Researcher: The target is the FlgN protein from Planctomycetota: MPEFITELWLEKHAILTDIYELTQHQYTYVENNQIDGVLDILAQKQRLLARLQQVDSRLTRSGDQKGGSAEDTRNIASGLPEVVKACRELLEKIVQVEQECHARLEKRRDAIAAELGQLHEVSRARAAYMGGNAIPGGELDLTL

The starting nanobody, numbered sequentially along its chain, is: EVQLVESGGGLVQAGGSLRLSCVASGILISRSRLAWYRQPPGNERDWVATIHSSTTVYADSVKGRFTVSRDNAKNTLYLQMNSLEPEDTATYYCWDGRNKIWGQGTLVTVSS

The predicted pose of the binder on its target:
Amino acid sequence: MPEFITELWLEKHAILTDIYELTQHQYTYVENNQIDGVLDILAQKQRLLARLQQVDSRLTRSGDQKGGSAEDTRNIASGLPEVVKACRELLEKIVQVEQECHARLEKRRDAIAAELGQLHEVSRARAAYMGGNAIPGGELDLTL
Amino acid sequence: EVQLVESGGGLVQAGGSLRLSCVASGILISRSRLAWYRQPPGNERDWVATIHSSTTVYADSVKGRFTVSRDNAKNTLYLQMNSLEPEDTATYYCWDGRNKIWGQGTLVTVSS
Repeated sequence: MPEFITELWLEKHAILTDIYELTQHQYTYVENNQIDGVLDILAQKQRLLARLQQVDSRLTRSGDQKGGSAEDTRNIASGLPEVVKACRELLEKIVQVEQECHARLEKRRDAIAAELGQLHEVSRARAAYMGGNAIPGGELDLTL
Repeated sequence: EVQLVESGGGLVQAGGSLRLSCVASGILISRSRLAWYRQPPGNERDWVATIHSSTTVYADSVKGRFTVSRDNAKNTLYLQMNSLEPEDTATYYCWDGRNKIWGQGTLVTVSS
């Protein structure tokens, strides 16, 4: 029978690994402006985050039942400290990539808004130059 | 139905090497979190190593001596054990954490 707390930490590590791999794919979709791909990734990550929350709840309960003594901390020698460290490092990497994804999406949104504002100004100027009447197609020609 | 079958155990001299196999059915090794555990005589099962995706994690007592690998075509998990010591004597088990399934185990005896 596997040690309960060791299995929970290994499960957490596996979930974080899957989230990290999805987050790297998310970054690629953001770079390529493939919004449908980003939304699909986010849906998958939501399911993994729910599983992670369940594992974290169980870890908290197991720590309360087992923990409270320095002997328990010193007896975690069979690779468990390495798994805990790996989980922390994965979480840091996930957050870093997430922050970059958010920054690039904001930058893209701002660039689109600026382009639409420029298109609107050119359309107004063209209409004023040509006597105020909108001409289908003509205004589009000005924006490119 | 999920099944795990270990093999490759036996008697080996200290300093020697041995490779264990765990053949899986009912699951795909490539998509599973699998682990090796061992149970020394008269003791509880101890975690040895875990593989998930392309990531492996090892217990400190075996790190640098043991290596986990997969052959996806044969749906088989391997444990390569090098520089064996008498303390490595145990029954070695393959474990599927998702389905909570153990293999039957394979005995490894390391003589001095």

Modeller: Every structure and outcome here is a computed prediction, not a measurement.

Researcher: Is the mutant with binder edits Ser53 to Leu and Tyr58 to Leu a weaker or stronger partner for the target?

Modeller: Much weaker, the prediction suggests. In CDR2, Ser53 hydrogen bonds to target Glu21, while Tyr58 only grazes target Gly79 and Glu82. The mutant has no reliable pose. Leucine's side chain cannot make that hydrogen bond, but either edit could be responsible.

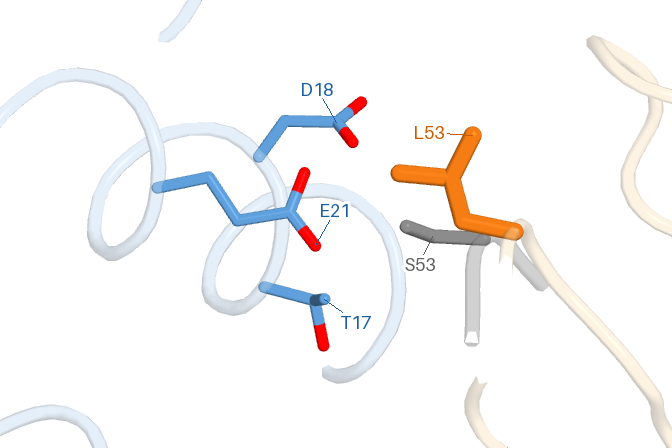
Ser53 to Leu overlaid on the earlier pose, with the old side chain gray, the new one orange, and target Thr17, Asp18 and Glu21 blue. These views use one predicted model apiece and draw its polar contacts as dashes; the description keeps to bonds found in a majority of the models.

Researcher: I need a binder at least as good as the starting design. Does Arg33 to Phe with Val57 to Asn clear that bar?

Modeller: No, it is predicted to fall far short. Arg33 in CDR1 forms a salt bridge with target Glu7 and rests against Leu10 and Glu11. Val57 in CDR2 sits against target His13 and Val83. The mutant cannot be placed with confidence, and the two effects cannot be separated.

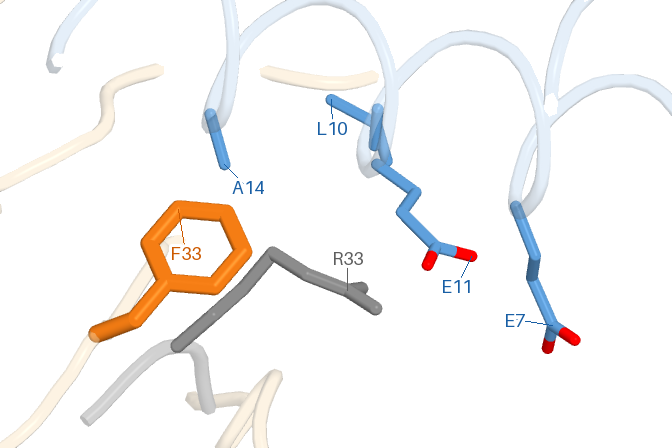
Arg33 to Phe, with target Glu7, Leu10, Glu11 and Ala14.

Researcher: Characterise the effect of Val57 to Ser alone.

Modeller: Unfavourable: predicted binding suffers greatly, and no dependable pose emerges. Small, polar serine probably cannot replace valine's nonpolar contact with target His13 and Val83.

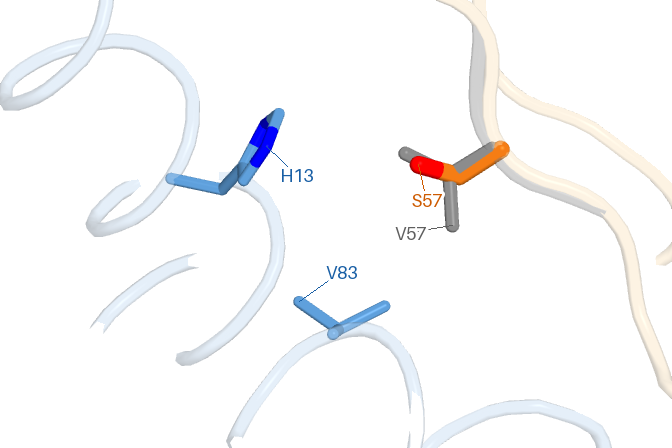
Val57 to Ser overlaid on the earlier pose, with target His13 and Val83.

Researcher: Consider Gly97 to Asp in CDR3. Does it raise, lower or preserve binding?

Modeller: It lowers predicted binding sharply. Gly97 just brushes target Glu7, and the mutant's placement is uncertain. Aspartate may bring repulsion from that glutamate, or cost the loop a shape that glycine allows.

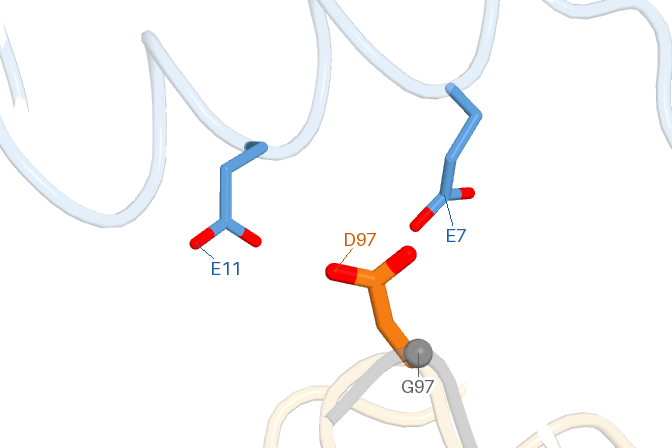
Gly97 to Asp overlaid on the earlier pose, with target Glu7 and Glu11.

Researcher: Does Ser53 to Lys improve binding, or is it a liability?

Modeller: It is a predicted liability. Lysine could in principle pair with target Glu21, but no trustworthy pose appears. Serine's short hydroxyl may suit the spacing better than a long, flexible chain.

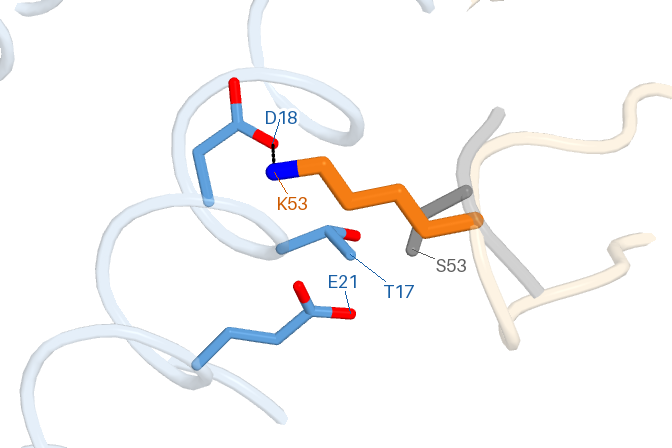
Ser53 to Lys, with target Thr17, Asp18 and Glu21.

Researcher: Would Tyr58 to Lys disrupt binding?

Modeller: No, it enhances predicted binding, and this mutant replaces the starting design as the current lead. Tyrosine skims target Gly79 and Glu82, and lysine skims only Glu82. A positive charge near that acid may help, although binder Lys63 also comes near the like-charged target Lys85. The contacts do not clearly explain the gain.

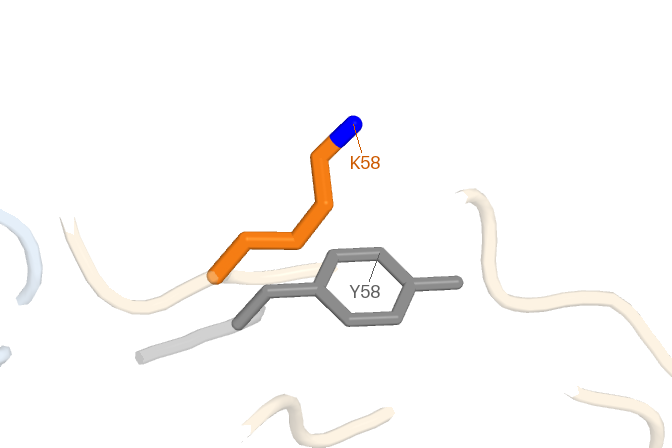
Tyr58 to Lys, with no target residue close enough to draw.

Researcher: Does Ser54 to Asp make the current lead a weaker or stronger partner?

Modeller: Far weaker, by prediction. In the current lead, Ser54 of CDR2 hydrogen bonds to target Glu21, whereas aspartate holds no lasting contact. Replacing a hydrogen bond donor with a negative charge probably turns attraction into repulsion.

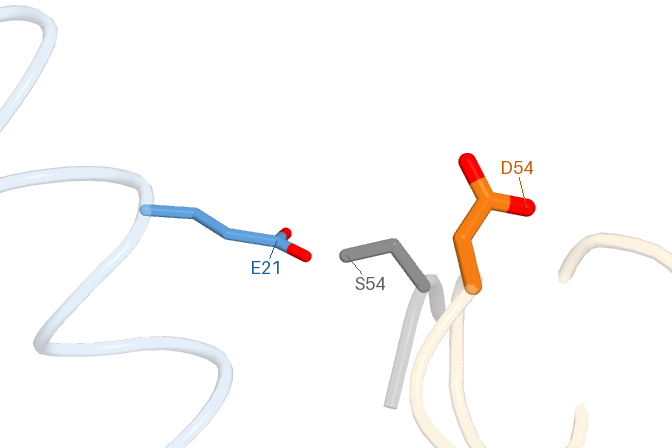
Ser54 to Asp, with target Glu21.

Researcher: Does Arg33 to His at least match the current lead?

Modeller: No, its computed binding falls far short. Arginine here forms salt bridges with target Glu7 and Glu11 and touches Leu10. Histidine touches Leu10 and Ala14 but, being shorter and mostly neutral, makes neither bridge. Binder Trp95 also loses its hydrogen bond to target Glu7 and its contact with Pro2. New contacts elsewhere, including a backbone hydrogen bond between binder Ser54 and target Glu21, apparently cannot compensate.

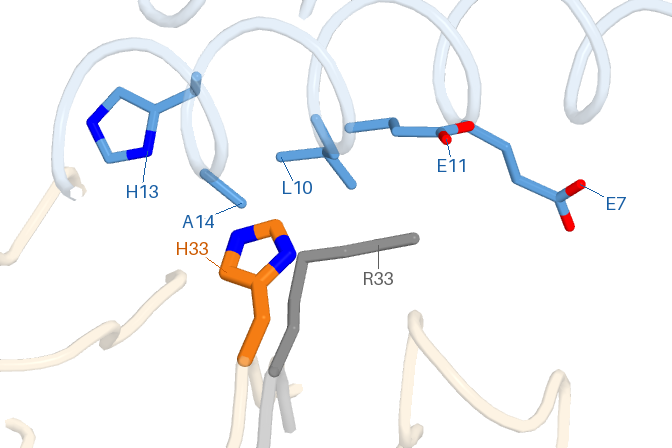
Arg33 to His, with target Glu7, Leu10, Glu11 and Ala14.

Researcher: What is the effect of Val57 to Ile?

Modeller: Neutral: modelled binding is about the same, so valine stays. Valine meets target His13 and Ala86 in the current lead, and isoleucine meets His13 and Val83. Binder Trp47 gains contact with target Thr6, while binder Ser54 loses its hydrogen bond to target Glu21. Either branched, nonpolar side chain seems to suit this patch.

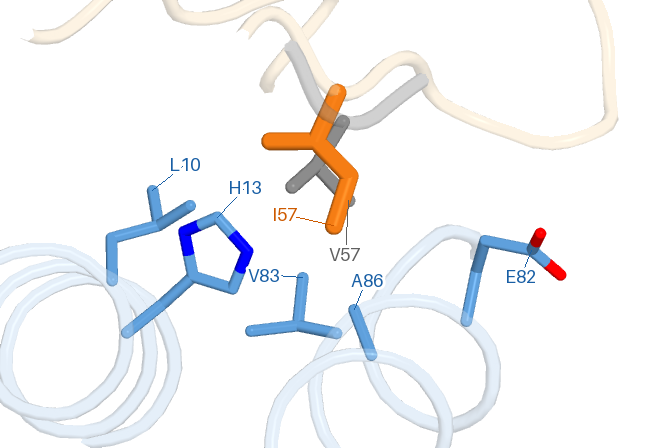
Val57 to Ile, with target His13, Val83 and Ala86.

Researcher: Consider Ile29 to Leu with Thr55 to Ser. Do they raise, lower or preserve binding?

Modeller: They raise predicted binding, and both join the current lead. Position 29 in CDR1 has no persistent target contact with either side chain. In CDR2, Thr55 lightly touches target His13 and Thr17, whereas serine settles against Thr17. Binder Trp47 also picks up target Thr6. Losing a methyl group may allow a closer approach, but neither edit can be credited alone.

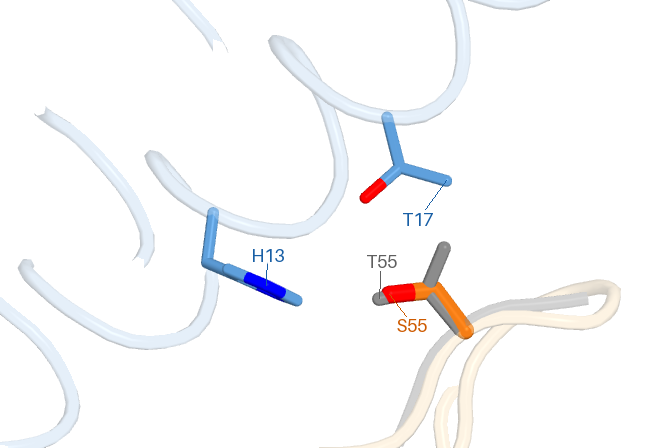
Thr55 to Ser, with target His13 and Thr17.

Researcher: Is Lys100 to Ser an improvement or a liability?

Modeller: A serious liability, as modelled. Lys100 in CDR3 lies against target Met1 and forms a salt bridge with Glu7. Serine has neither the reach nor the charge, which may explain why no convincing pose remains.

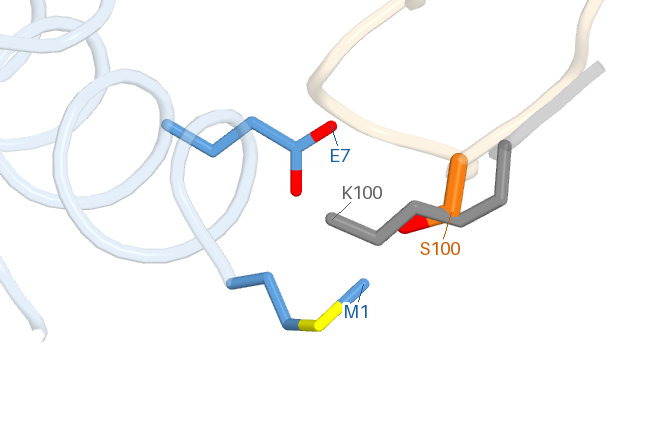
Lys100 to Ser, with target Met1 and Glu7.

Researcher: Would Arg33 to Trp disrupt binding?

Modeller: No, it is expected to enhance binding, and it enters the current lead. The salt bridges to target Glu7 and Glu11 go, but tryptophan spreads across Leu10, Glu11 and Ala14. In the binder's framework, Tyr37 gains target Thr6 and Leu10, and Trp47 trades target Thr6 and Gly79 for Leu80. Binder Ser55 loses its contact with target Thr17.

The broad ring may bury enough surface to repay the lost bridges, where the smaller histidine cannot. Phenylalanine comes paired with Val57 to Asn, so its own effect is unknown.

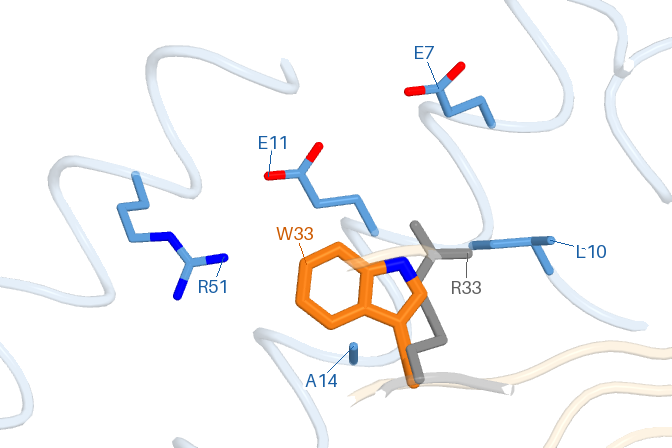
Arg33 to Trp, with target Glu7, Leu10, Glu11 and Ala14.

Researcher: In this new background, does Val57 to Ser give a weaker or stronger partner?

Modeller: Much weaker again, in the prediction. Valine now nestles against target His13, Glu82 and Val83, and serine leaves no credible pose. The same result in two backgrounds suggests that this site needs nonpolar bulk.

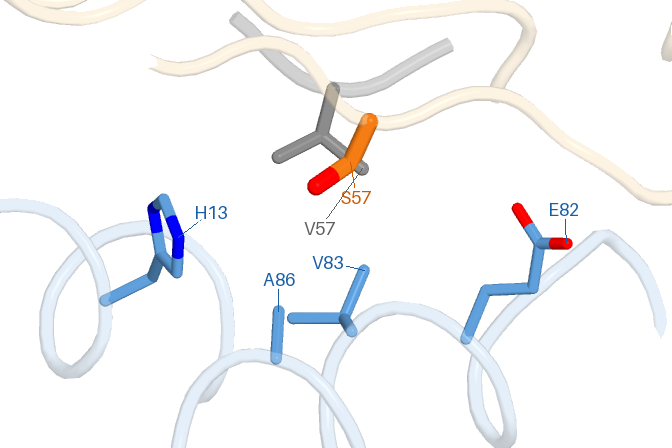
Val57 to Ser, with target His13, Glu82, Val83 and Ala86.

Researcher: Does His52 to Phe clear the bar set by the current lead?

Modeller: No, predicted binding falls far below it. His52 in CDR2 lies along target Ala14, Thr17 and Asp18 and hydrogen bonds to Asp18. The mutant adopts a different pose, with phenylalanine against target Leu10, His13, Glu82 and Val83. Histidine's hydrogen bond, which phenylalanine cannot supply, may help set the binder's orientation.

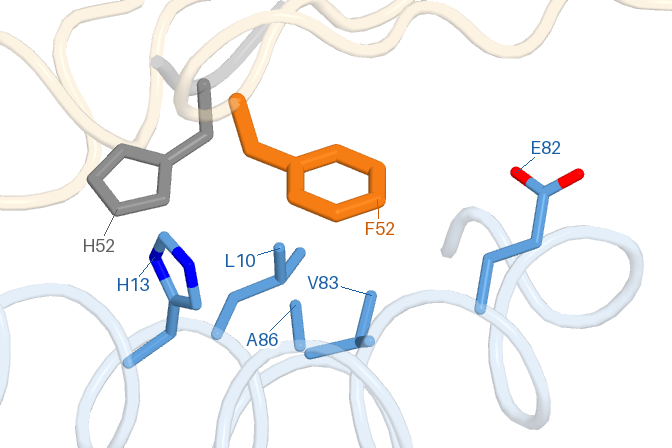
His52 to Phe, with the old binder overlaid on the new pose beside target Leu10, His13, Glu82 and Val83.

Researcher: Characterise the effect of Ser53 to Pro.

Modeller: Strongly unfavourable for computed binding, with the pose left unresolved. Proline removes the hydroxyl that bonds to target Glu21 and may also distort CDR2. Leucine and lysine lack that hydroxyl too, suggesting a shared cause.

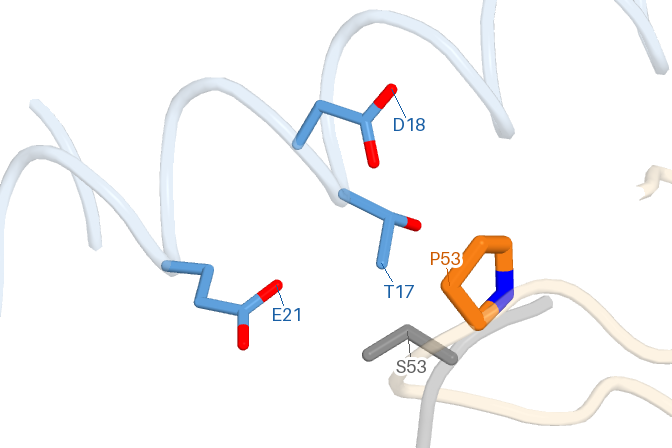
Ser53 to Pro, with target Thr17, Asp18 and Glu21.

Researcher: Which design is best overall?

Modeller: The one carrying Ile29 to Leu, Arg33 to Trp, Thr55 to Ser and Tyr58 to Lys. It is predicted to bind far better than the start, with a confidently modelled interface. Its sequence is: EVQLVESGGGLVQAGGSLRLSCVASGILLSRSWLAWYRQPPGNERDWVATIHSSSTVKADSVKGRFTVSRDNAKNTLYLQMNSLEPEDTATYYCWDGRNKIWGQGTLVTVSS

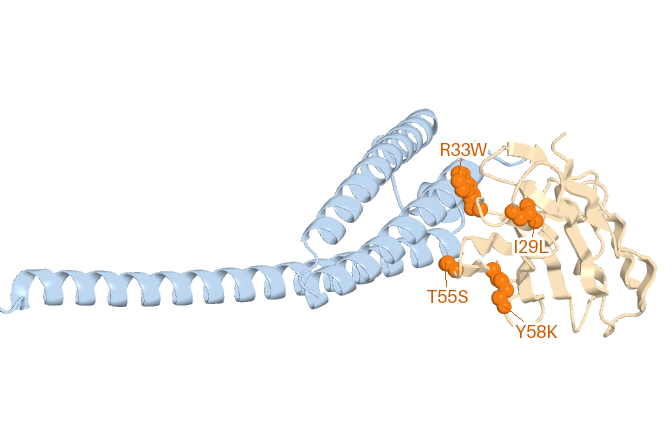
The final complex, with the target pale blue, the binder pale orange and the side chains that differ from the start as orange spheres.

Researcher: What does this target want from a binder?

Modeller: The predictions favour a largely aromatic cover over the helix face around target Leu10, supplied by binder Trp33, Tyr37, Trp47, Thr50 and Trp95. Beside it, they favour valine or isoleucine at binder position 57, against target His13 and Val83.

They also favour compact hydrogen bonding side chains in CDR2: binder His52 for target Asp18, Ser53 for Glu21 and, in the final design, Ser55 for His13. Lysine suits binder positions 58 and 100, probably because the nearby target surface is acidic.

They argue against aspartate at binder positions 54 and 97, serine at 57 or 100, phenylalanine at 52, and replacing Ser53. At position 33, giving up salt bridges appears worthwhile when a ring as broad as tryptophan's takes their place.